Q: The target is a bacterial Holliday junction resolvase, with the sequence MTNSRDKGARNERAWASYCRQEGYTLTTRGCQFSGGPDSPDIATGDPELERIHFEVKSGKRINVWSAIAQAEKDRAVGRLAVCPLHRDYYDWIVAMPANDWFRMLRGDHLNNSTP

The starting minibinder is PPPSAGLSPEEQIDKAMGVFGADLLKKARAAGEEITDADIRQAALDFFEDRGIPEPTEEQVEAAIVKFRPKLAVLKAQ

In silico complex, binder last:
């Protein structure tokens, strides 16, 4: 019944829900209109998430480097690449490029000025 | 600390409808494509499914459409 497209949509909804549980209550799955090539799957009105590109992946055998490469390819310029990873019966984890992790730690993604 | 965490559930949904509508407008403009009334209704249904409401009432659907329509009318006027 469920195909891979529906499974991906379900996991994107679940990640948006996780963000809302963490207090980012204006975060939702992004609109799927025309299937734009750089469309993020998560849309948000929460400033701390505004400049993050989320590339949601699920499954038992996630290739983390492939997920990060895809996030870096698809993200709008200047956004952090963050890959939320999920598998059934386990808590979510996130993977991200180390340089982006430090940009986030410093809050650089919260500024409009060039880093 | 996330500023939206202090909003009531009704305020959260109302503001999130605005976020989703802005995302729809952004993607429609980027694609240069026309949006039909059927597309608008489907977007409303998708929004509610994302919020855990797979069978929204007609009142809920119309509220979302009202939120989306002004942004899309601006796009159509261009």
């Amino acid at each position: 019944m469920t195909n891979s497209r529906d499974k991906g949509a379900r996991n994107e909804r679940a990640w948006a829900s996780y963000c809302r549980q963490e207090g980012y209550t204006l975060t939702t799955r992004g609109c799927q209109f025309s299937g734009g090539p750089d469309s993020p799957d998560i849309a948000t009105g929460d400033p701390e998430l505004e400049r993050i590109h989320f590339e949601v992946k699920s499954g038992k055998r996630i290739n983390v480097w492939s997920a990060i490469a895809q996030a870096e390819k698809d993200r709008a310029v200047g956004r952090l690449a963050v890959c939320p990873l999920h598998r059934d019966y386990y808590d979510w984890i996130v993977a991200m490029p180390a340089n982006d992790w430090f940009r986030m730690l410093r809050g650089d993604h919260l500024n409009n000025s060039t880093p | 600390p996330p500023p939206s965490a202090g909003l009531s559930p009704e305020e959260q949904i109302d503001k999130a409808m605005g976020v989703f509508g802005a995302d729809l407008l952004k993607k429609a403009r980027a694609a240069g494509e026309e949006i039909t009334d059927a597309d608008i209704r489907q977007a409303a249904l998708d929004f509610f499914e994302d919020r855990g409401i797979p069978e929204p009432t007609e009142e809920q659907v119309e509220a979302a459409i009202v939120k989306f329509r002004p942004k899309l009318a601006v796009l159509k006027a261009q």

A: Every structure and binding effect here is a computer prediction, not a measurement.

Q: Is the A5H/D50L variant predicted to bind less well than the starting design?

A: Yes, far less well, with no reliable placement on the target. Binder A5 sits in a loop against target G23, while D50, on the second helix, meets target R13, T28 and R29. Histidine may crowd the loop, and leucine cannot complement arginine's charge. The start remains the incumbent.

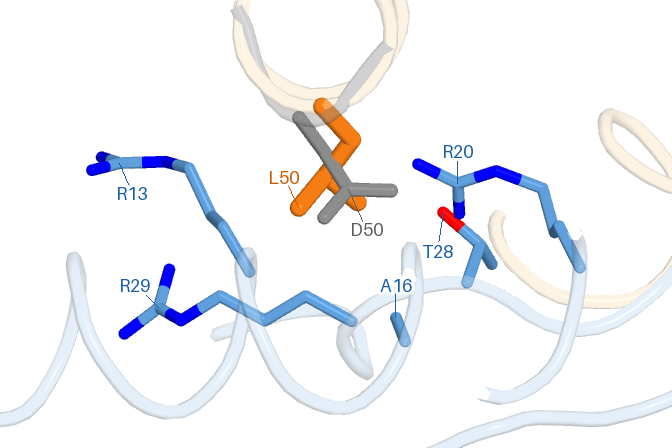
D50L overlaid on the starting pose near target R13, T28 and R29, with the old side chain gray, the new one orange and target residues blue. Dashes in these pictures mark polar contacts in a single prediction; the text goes by what most predictions agree on, which may be fewer bonds.

Q: Is D23N/P70E likely to make the binder stickier?

A: Yes, likely stickier, and it becomes the incumbent. On the first helix, N23 keeps aspartate's hydrogen bond to the target's C31 backbone and adds one to target D41. A neutral amide plausibly suits that acidic neighbor better. Binder position 70 has no lasting contact before or after, though its contribution cannot be separated.

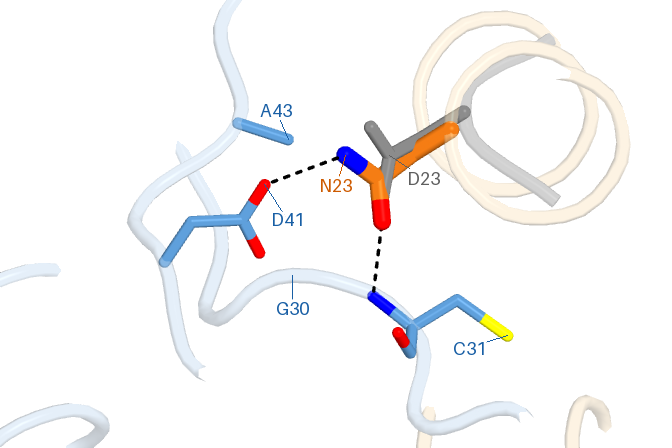
D23N with target G30, C31, D41 and A43.

Q: Is the N23W/E49P variant predicted to bind more strongly?

A: No, it appears to bind far more weakly, with no dependable pose. Tryptophan is probably too large for N23's spot between target G30 and A43. Proline removes binder E49's salt bridge to target R13 and may distort the second helix.

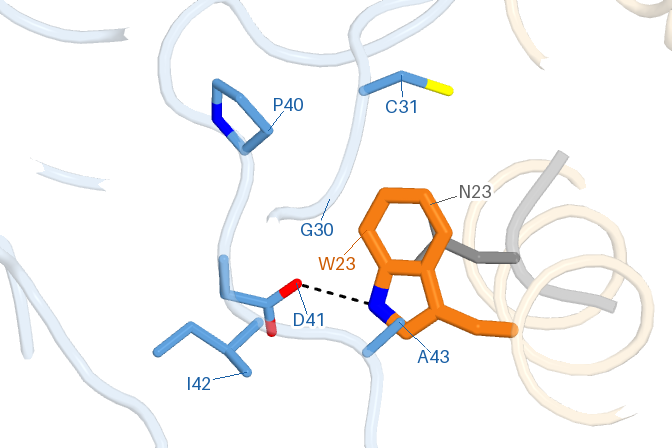
N23W with target G30, C31, D41 and A43.

Q: Is the binder improved by S4V/A28K?

A: It appears not; predicted binding worsens sharply, and the pose is uncertain. Binder S4 hydrogen-bonds to target G23, T25 and D46, and valine lacks its hydroxyl. Lysine also puts a long, charged chain where binder A28 rests against target F33.

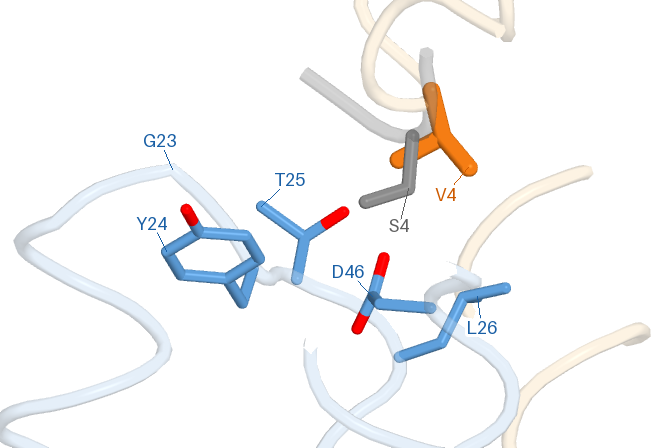
S4V with target G23, T25, L26 and D46.

Q: Is the S4E/E49Y variant expected to bind less well than the incumbent?

A: Yes, much less well. Binder E4 still touches target L26, but loses serine's hydrogen bonds and brings negative charge near target D46. Binder Y49 lies against target R13 without the salt bridge. Both edits plausibly spoil the charge match.

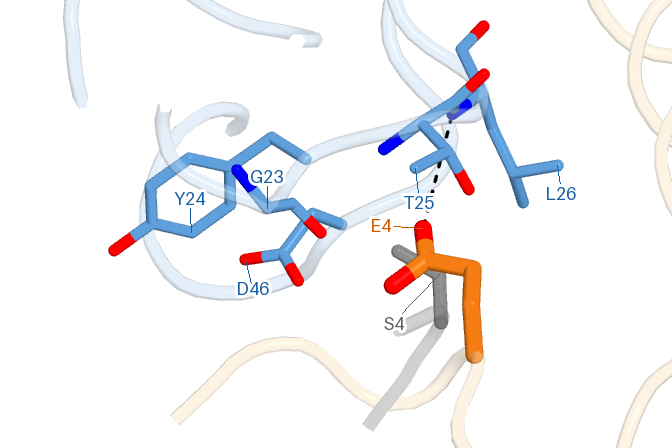
S4E with target G23, T25, L26 and D46.

Q: Is A16Q/F20K likely to make the binder stickier?

A: Yes, likely stickier, so both edits carry forward. On the first helix, Q16 keeps alanine's contact with target L26 and adds a hydrogen bond to the target's T25 backbone. K20 retains phenylalanine's contact with target C31, reaches T28 and bonds to the R29 backbone. Long polar side chains seem to suit these exposed backbone groups.

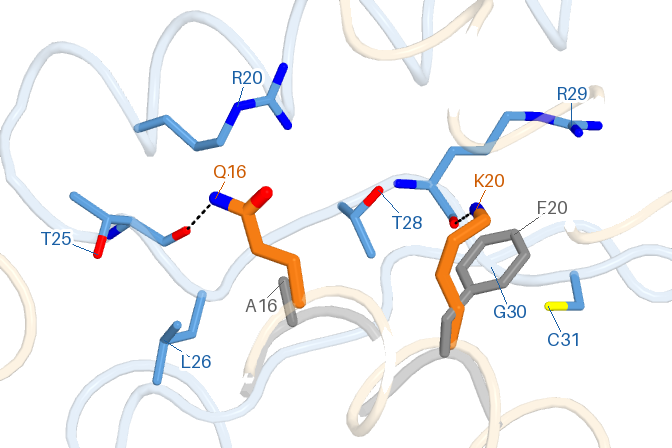
A16Q/F20K with target T25, L26, T28, R29 and C31.

Q: Is the K15R/K27E variant predicted to bind more strongly?

A: No, it appears far weaker. Binder position 15 touches target L26 either way. Binder K27, however, forms a salt bridge with target D41 and bonds to the C31 and S39 backbones. Glutamate loses these, probably repels D41, and binder N23 loses its bond to D41 too.

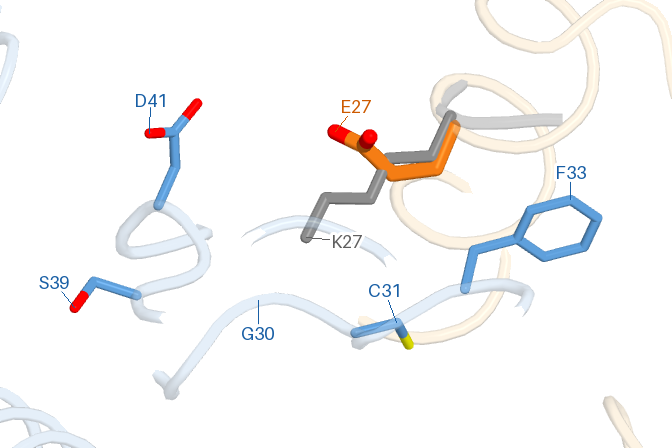
K27E with target C31, F33, S39 and D41.

Q: Is the binder improved by Q12L/V19P?

A: It appears not; predicted binding falls steeply, and no convincing complex emerges. Binder Q12 rests on target T25, and V19 on target A43 and T44. Proline in the middle of the first helix could bend the main binding surface, though leucine may also contribute.

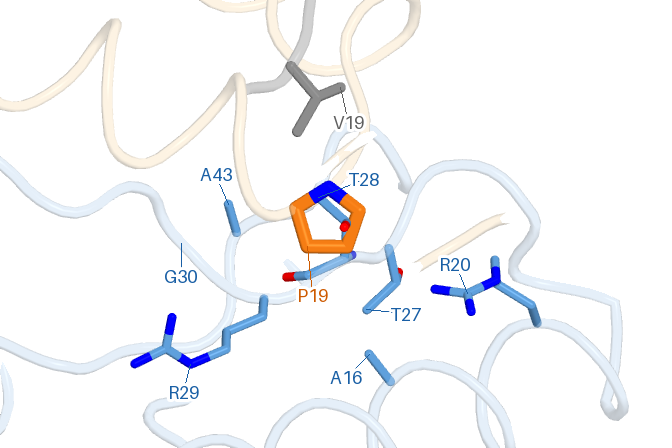
V19P overlaid on the incumbent's pose near target T28, G30 and A43.

Q: Is the K15Y/E49D variant predicted to bind less well?

A: Yes, less well. Binder Y15 still touches target L26, and D49 pairs with target R29 as well as R13. But binder S4 loses hydrogen bonds to target G23, T25 and D46. The bulky tyrosine may displace that loop, outweighing the added salt bridges.

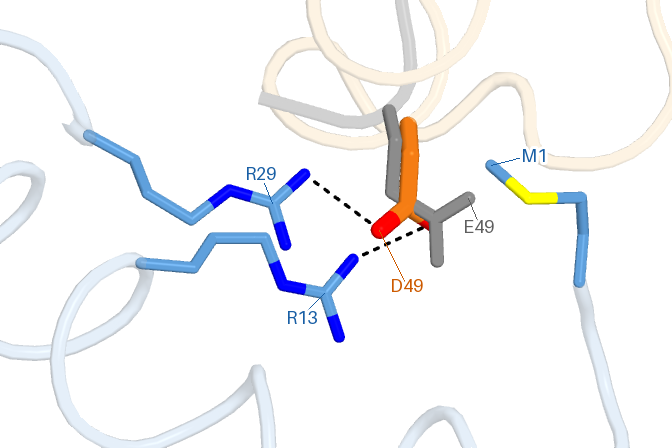
E49D with target R13 and R29.

Q: Is L7I/L24A likely to make the binder stickier?

A: No, likely far less sticky. Isoleucine preserves the binder loop's contact with target L26. On the first helix, L24 spans target C31 and F33, whereas alanine reaches only C31. Lost hydrophobic cover for F33 is a plausible cause, and binder E49's salt bridge to target R13 also disappears.

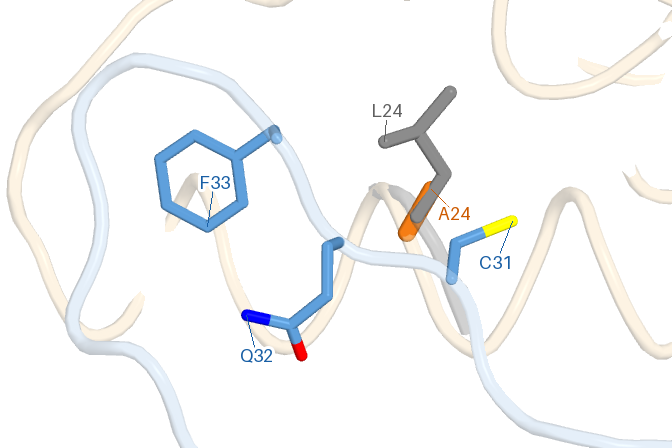
L24A with target C31, Q32 and F33.

Q: Is the D39S/D50N variant predicted to bind more strongly?

A: No, it appears much weaker, without a trustworthy pose. Both edits remove acids from the second helix. Binder D39 touches target F33 and hydrogen-bonds to S34, which serine may be too short to reach. Asparagine cannot maintain binder D50's salt bridge to target R13.

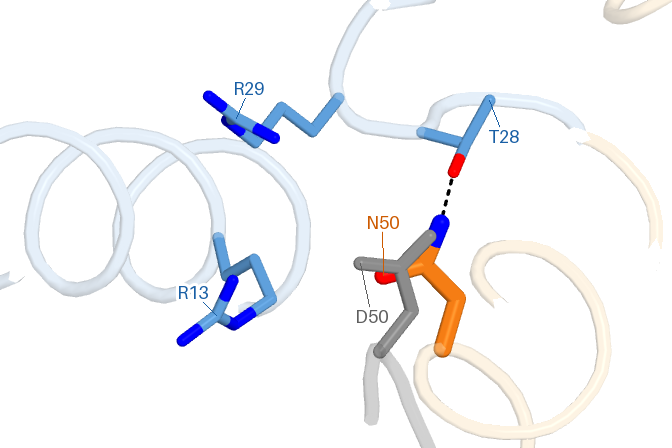
D50N with target R13, T28 and R29.

Q: Is the binder improved by K15L/V19Y?

A: It appears not; predicted binding worsens. Binder L15 stays on target L26, while Y19 leaves target A43, keeps T44 and reaches L26 and G45. Binder P2 and S4 lose their hold on target G23, suggesting that the larger ring unsettles the opening loop.

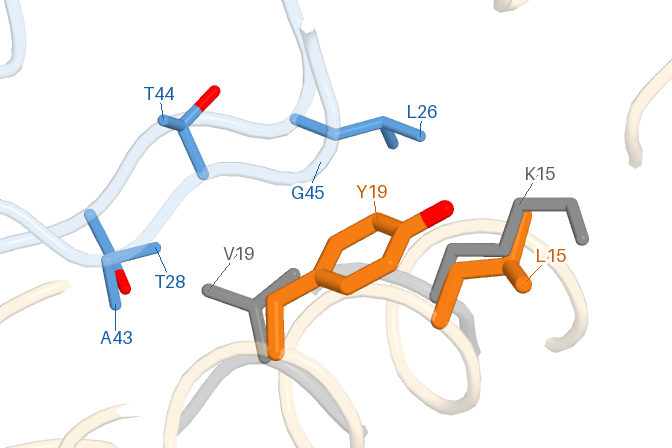
K15L/V19Y with target L26, A43, T44 and G45.

Q: Is the N23Q/Q42K variant expected to bind less well?

A: Yes, far less well. Binder Q23 keeps asparagine's partners, and position 42 only grazes target Q32 either way. Binder K27 loses its bond to the target's S39 backbone, but the contacts hardly explain so large a drop.

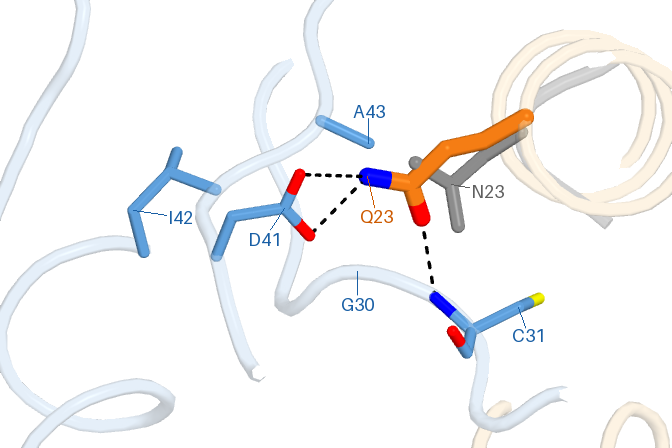
N23Q with target G30, C31, D41 and A43.

Q: Is K27M/D46M likely to make the binder stickier?

A: No, likely much less sticky. Binder M46 gains contact with target R29 and C31. M27 still touches target F33, but loses lysine's backbone bonds and salt bridge to target D41. Together with K27E, this suggests that the site needs a positively charged tip.

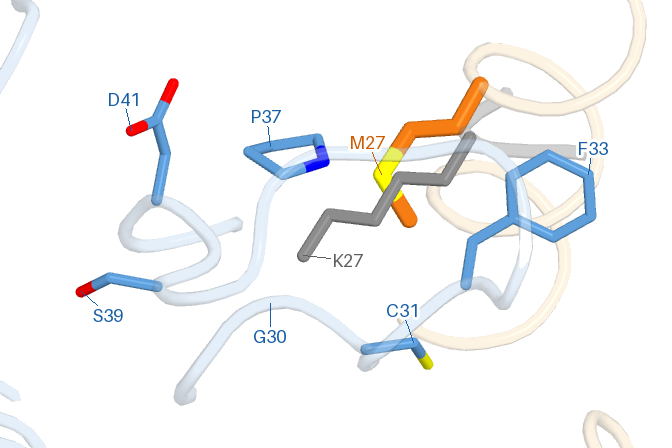
K27M with target C31, F33, S39 and D41.

Q: Is the P9K/E49D variant predicted to bind more strongly?

A: Yes, it appears to bind more strongly and becomes the incumbent. Binder D49 bridges target R13 and R29, where glutamate reaches only R13, and binder D50 switches its salt bridge from R13 to R29. Position 9 stays off the interface. The shorter acid may fit the arginine pair better, but E49D fares worse alongside K15Y, so the accompanying edit matters.

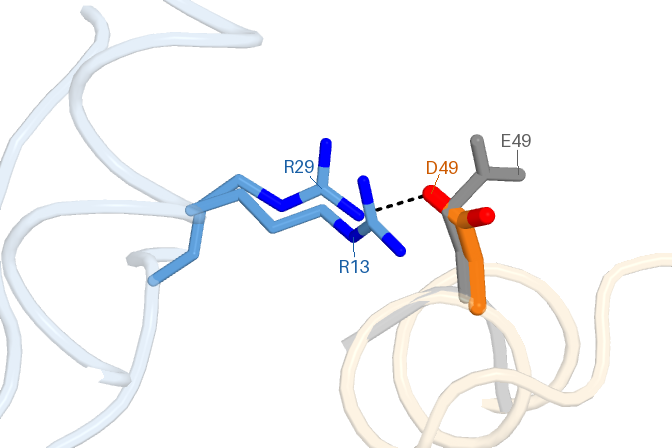
E49D with target R13 and R29.

Q: Is the binder improved by P3L/K20D?

A: It appears not; predicted binding is far worse. Binder L3 merely brushes target P47. D20 hydrogen-bonds to target T28, but loses lysine's bond to the R29 backbone. Although lysine sits near R29's like charge, its reach and backbone bond may matter more.

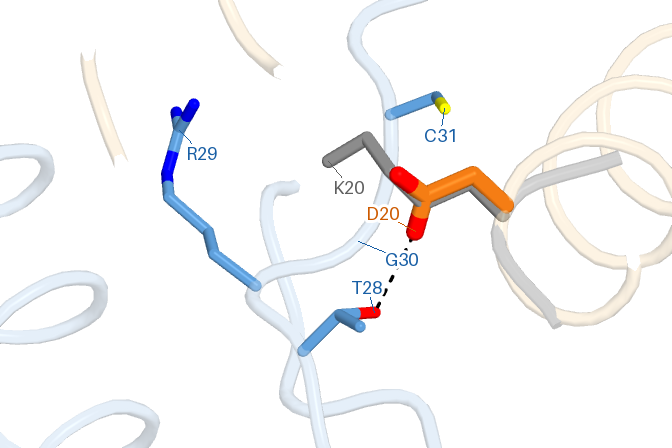
K20D with target T28, R29 and C31.

Q: Is the L7Q/K20E variant predicted to bind less well?

A: Yes, far less well, and its placement is unresolved. Glutamine makes binder L7's hydrophobic contact with target L26 polar. Glutamate, like aspartate, cannot donate lysine's hydrogen bond to the target backbone. Either could be responsible.

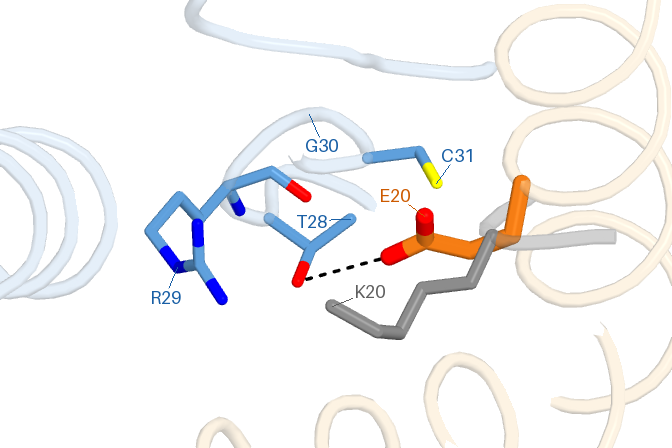
K20E with target T28, R29 and C31.

Q: Which design comes out best?

A: The one carrying P9K/A16Q/F20K/D23N/E49D/P70E, predicted to bind far better than the start, with a confidently modelled interface: PPPSAGLSKEEQIDKQMGVKGANLLKKARAAGEEITDADIRQAALDFFDDRGIPEPTEEQVEAAIVKFREKLAVLKAQ

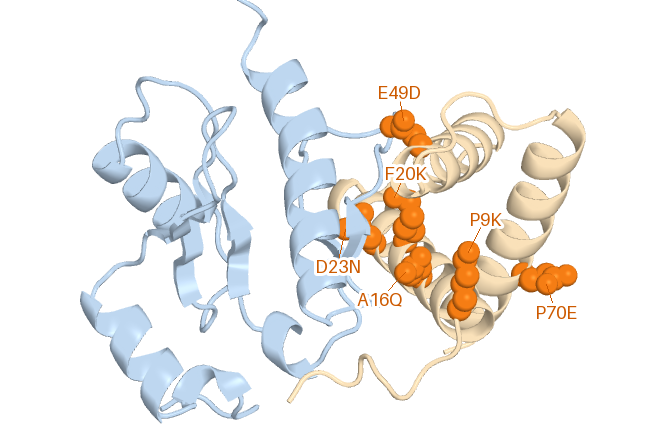
The final complex, with the target pale blue, the binder pale orange and the changed side chains as orange spheres.

Q: What does this target want from a binder?

A: The predictions favor a first helix that donates hydrogen bonds to the target's backbone: Q16 to T25, K20 to R29, and N23 and K27 to C31. Binder N23 and K27 also meet target D41, with an amide and a positive charge respectively.

Nonpolar side chains fill in around them: binder L7 on target L26, a compact V19 on A43 and T44, and L24 and A28 on F33. On the second helix, acids are favored, with binder D49 and D50 facing the target's R13 and R29 pair, and D39 bonding to target S34.

Since the edits come in pairs, individual effects remain inferences. The predictions argue against acids at binder positions 4, 20 or 27, larger residues at 19 or 23, shrinking L24, removing the charge at 49 or 50, and placing proline inside the contacting helices.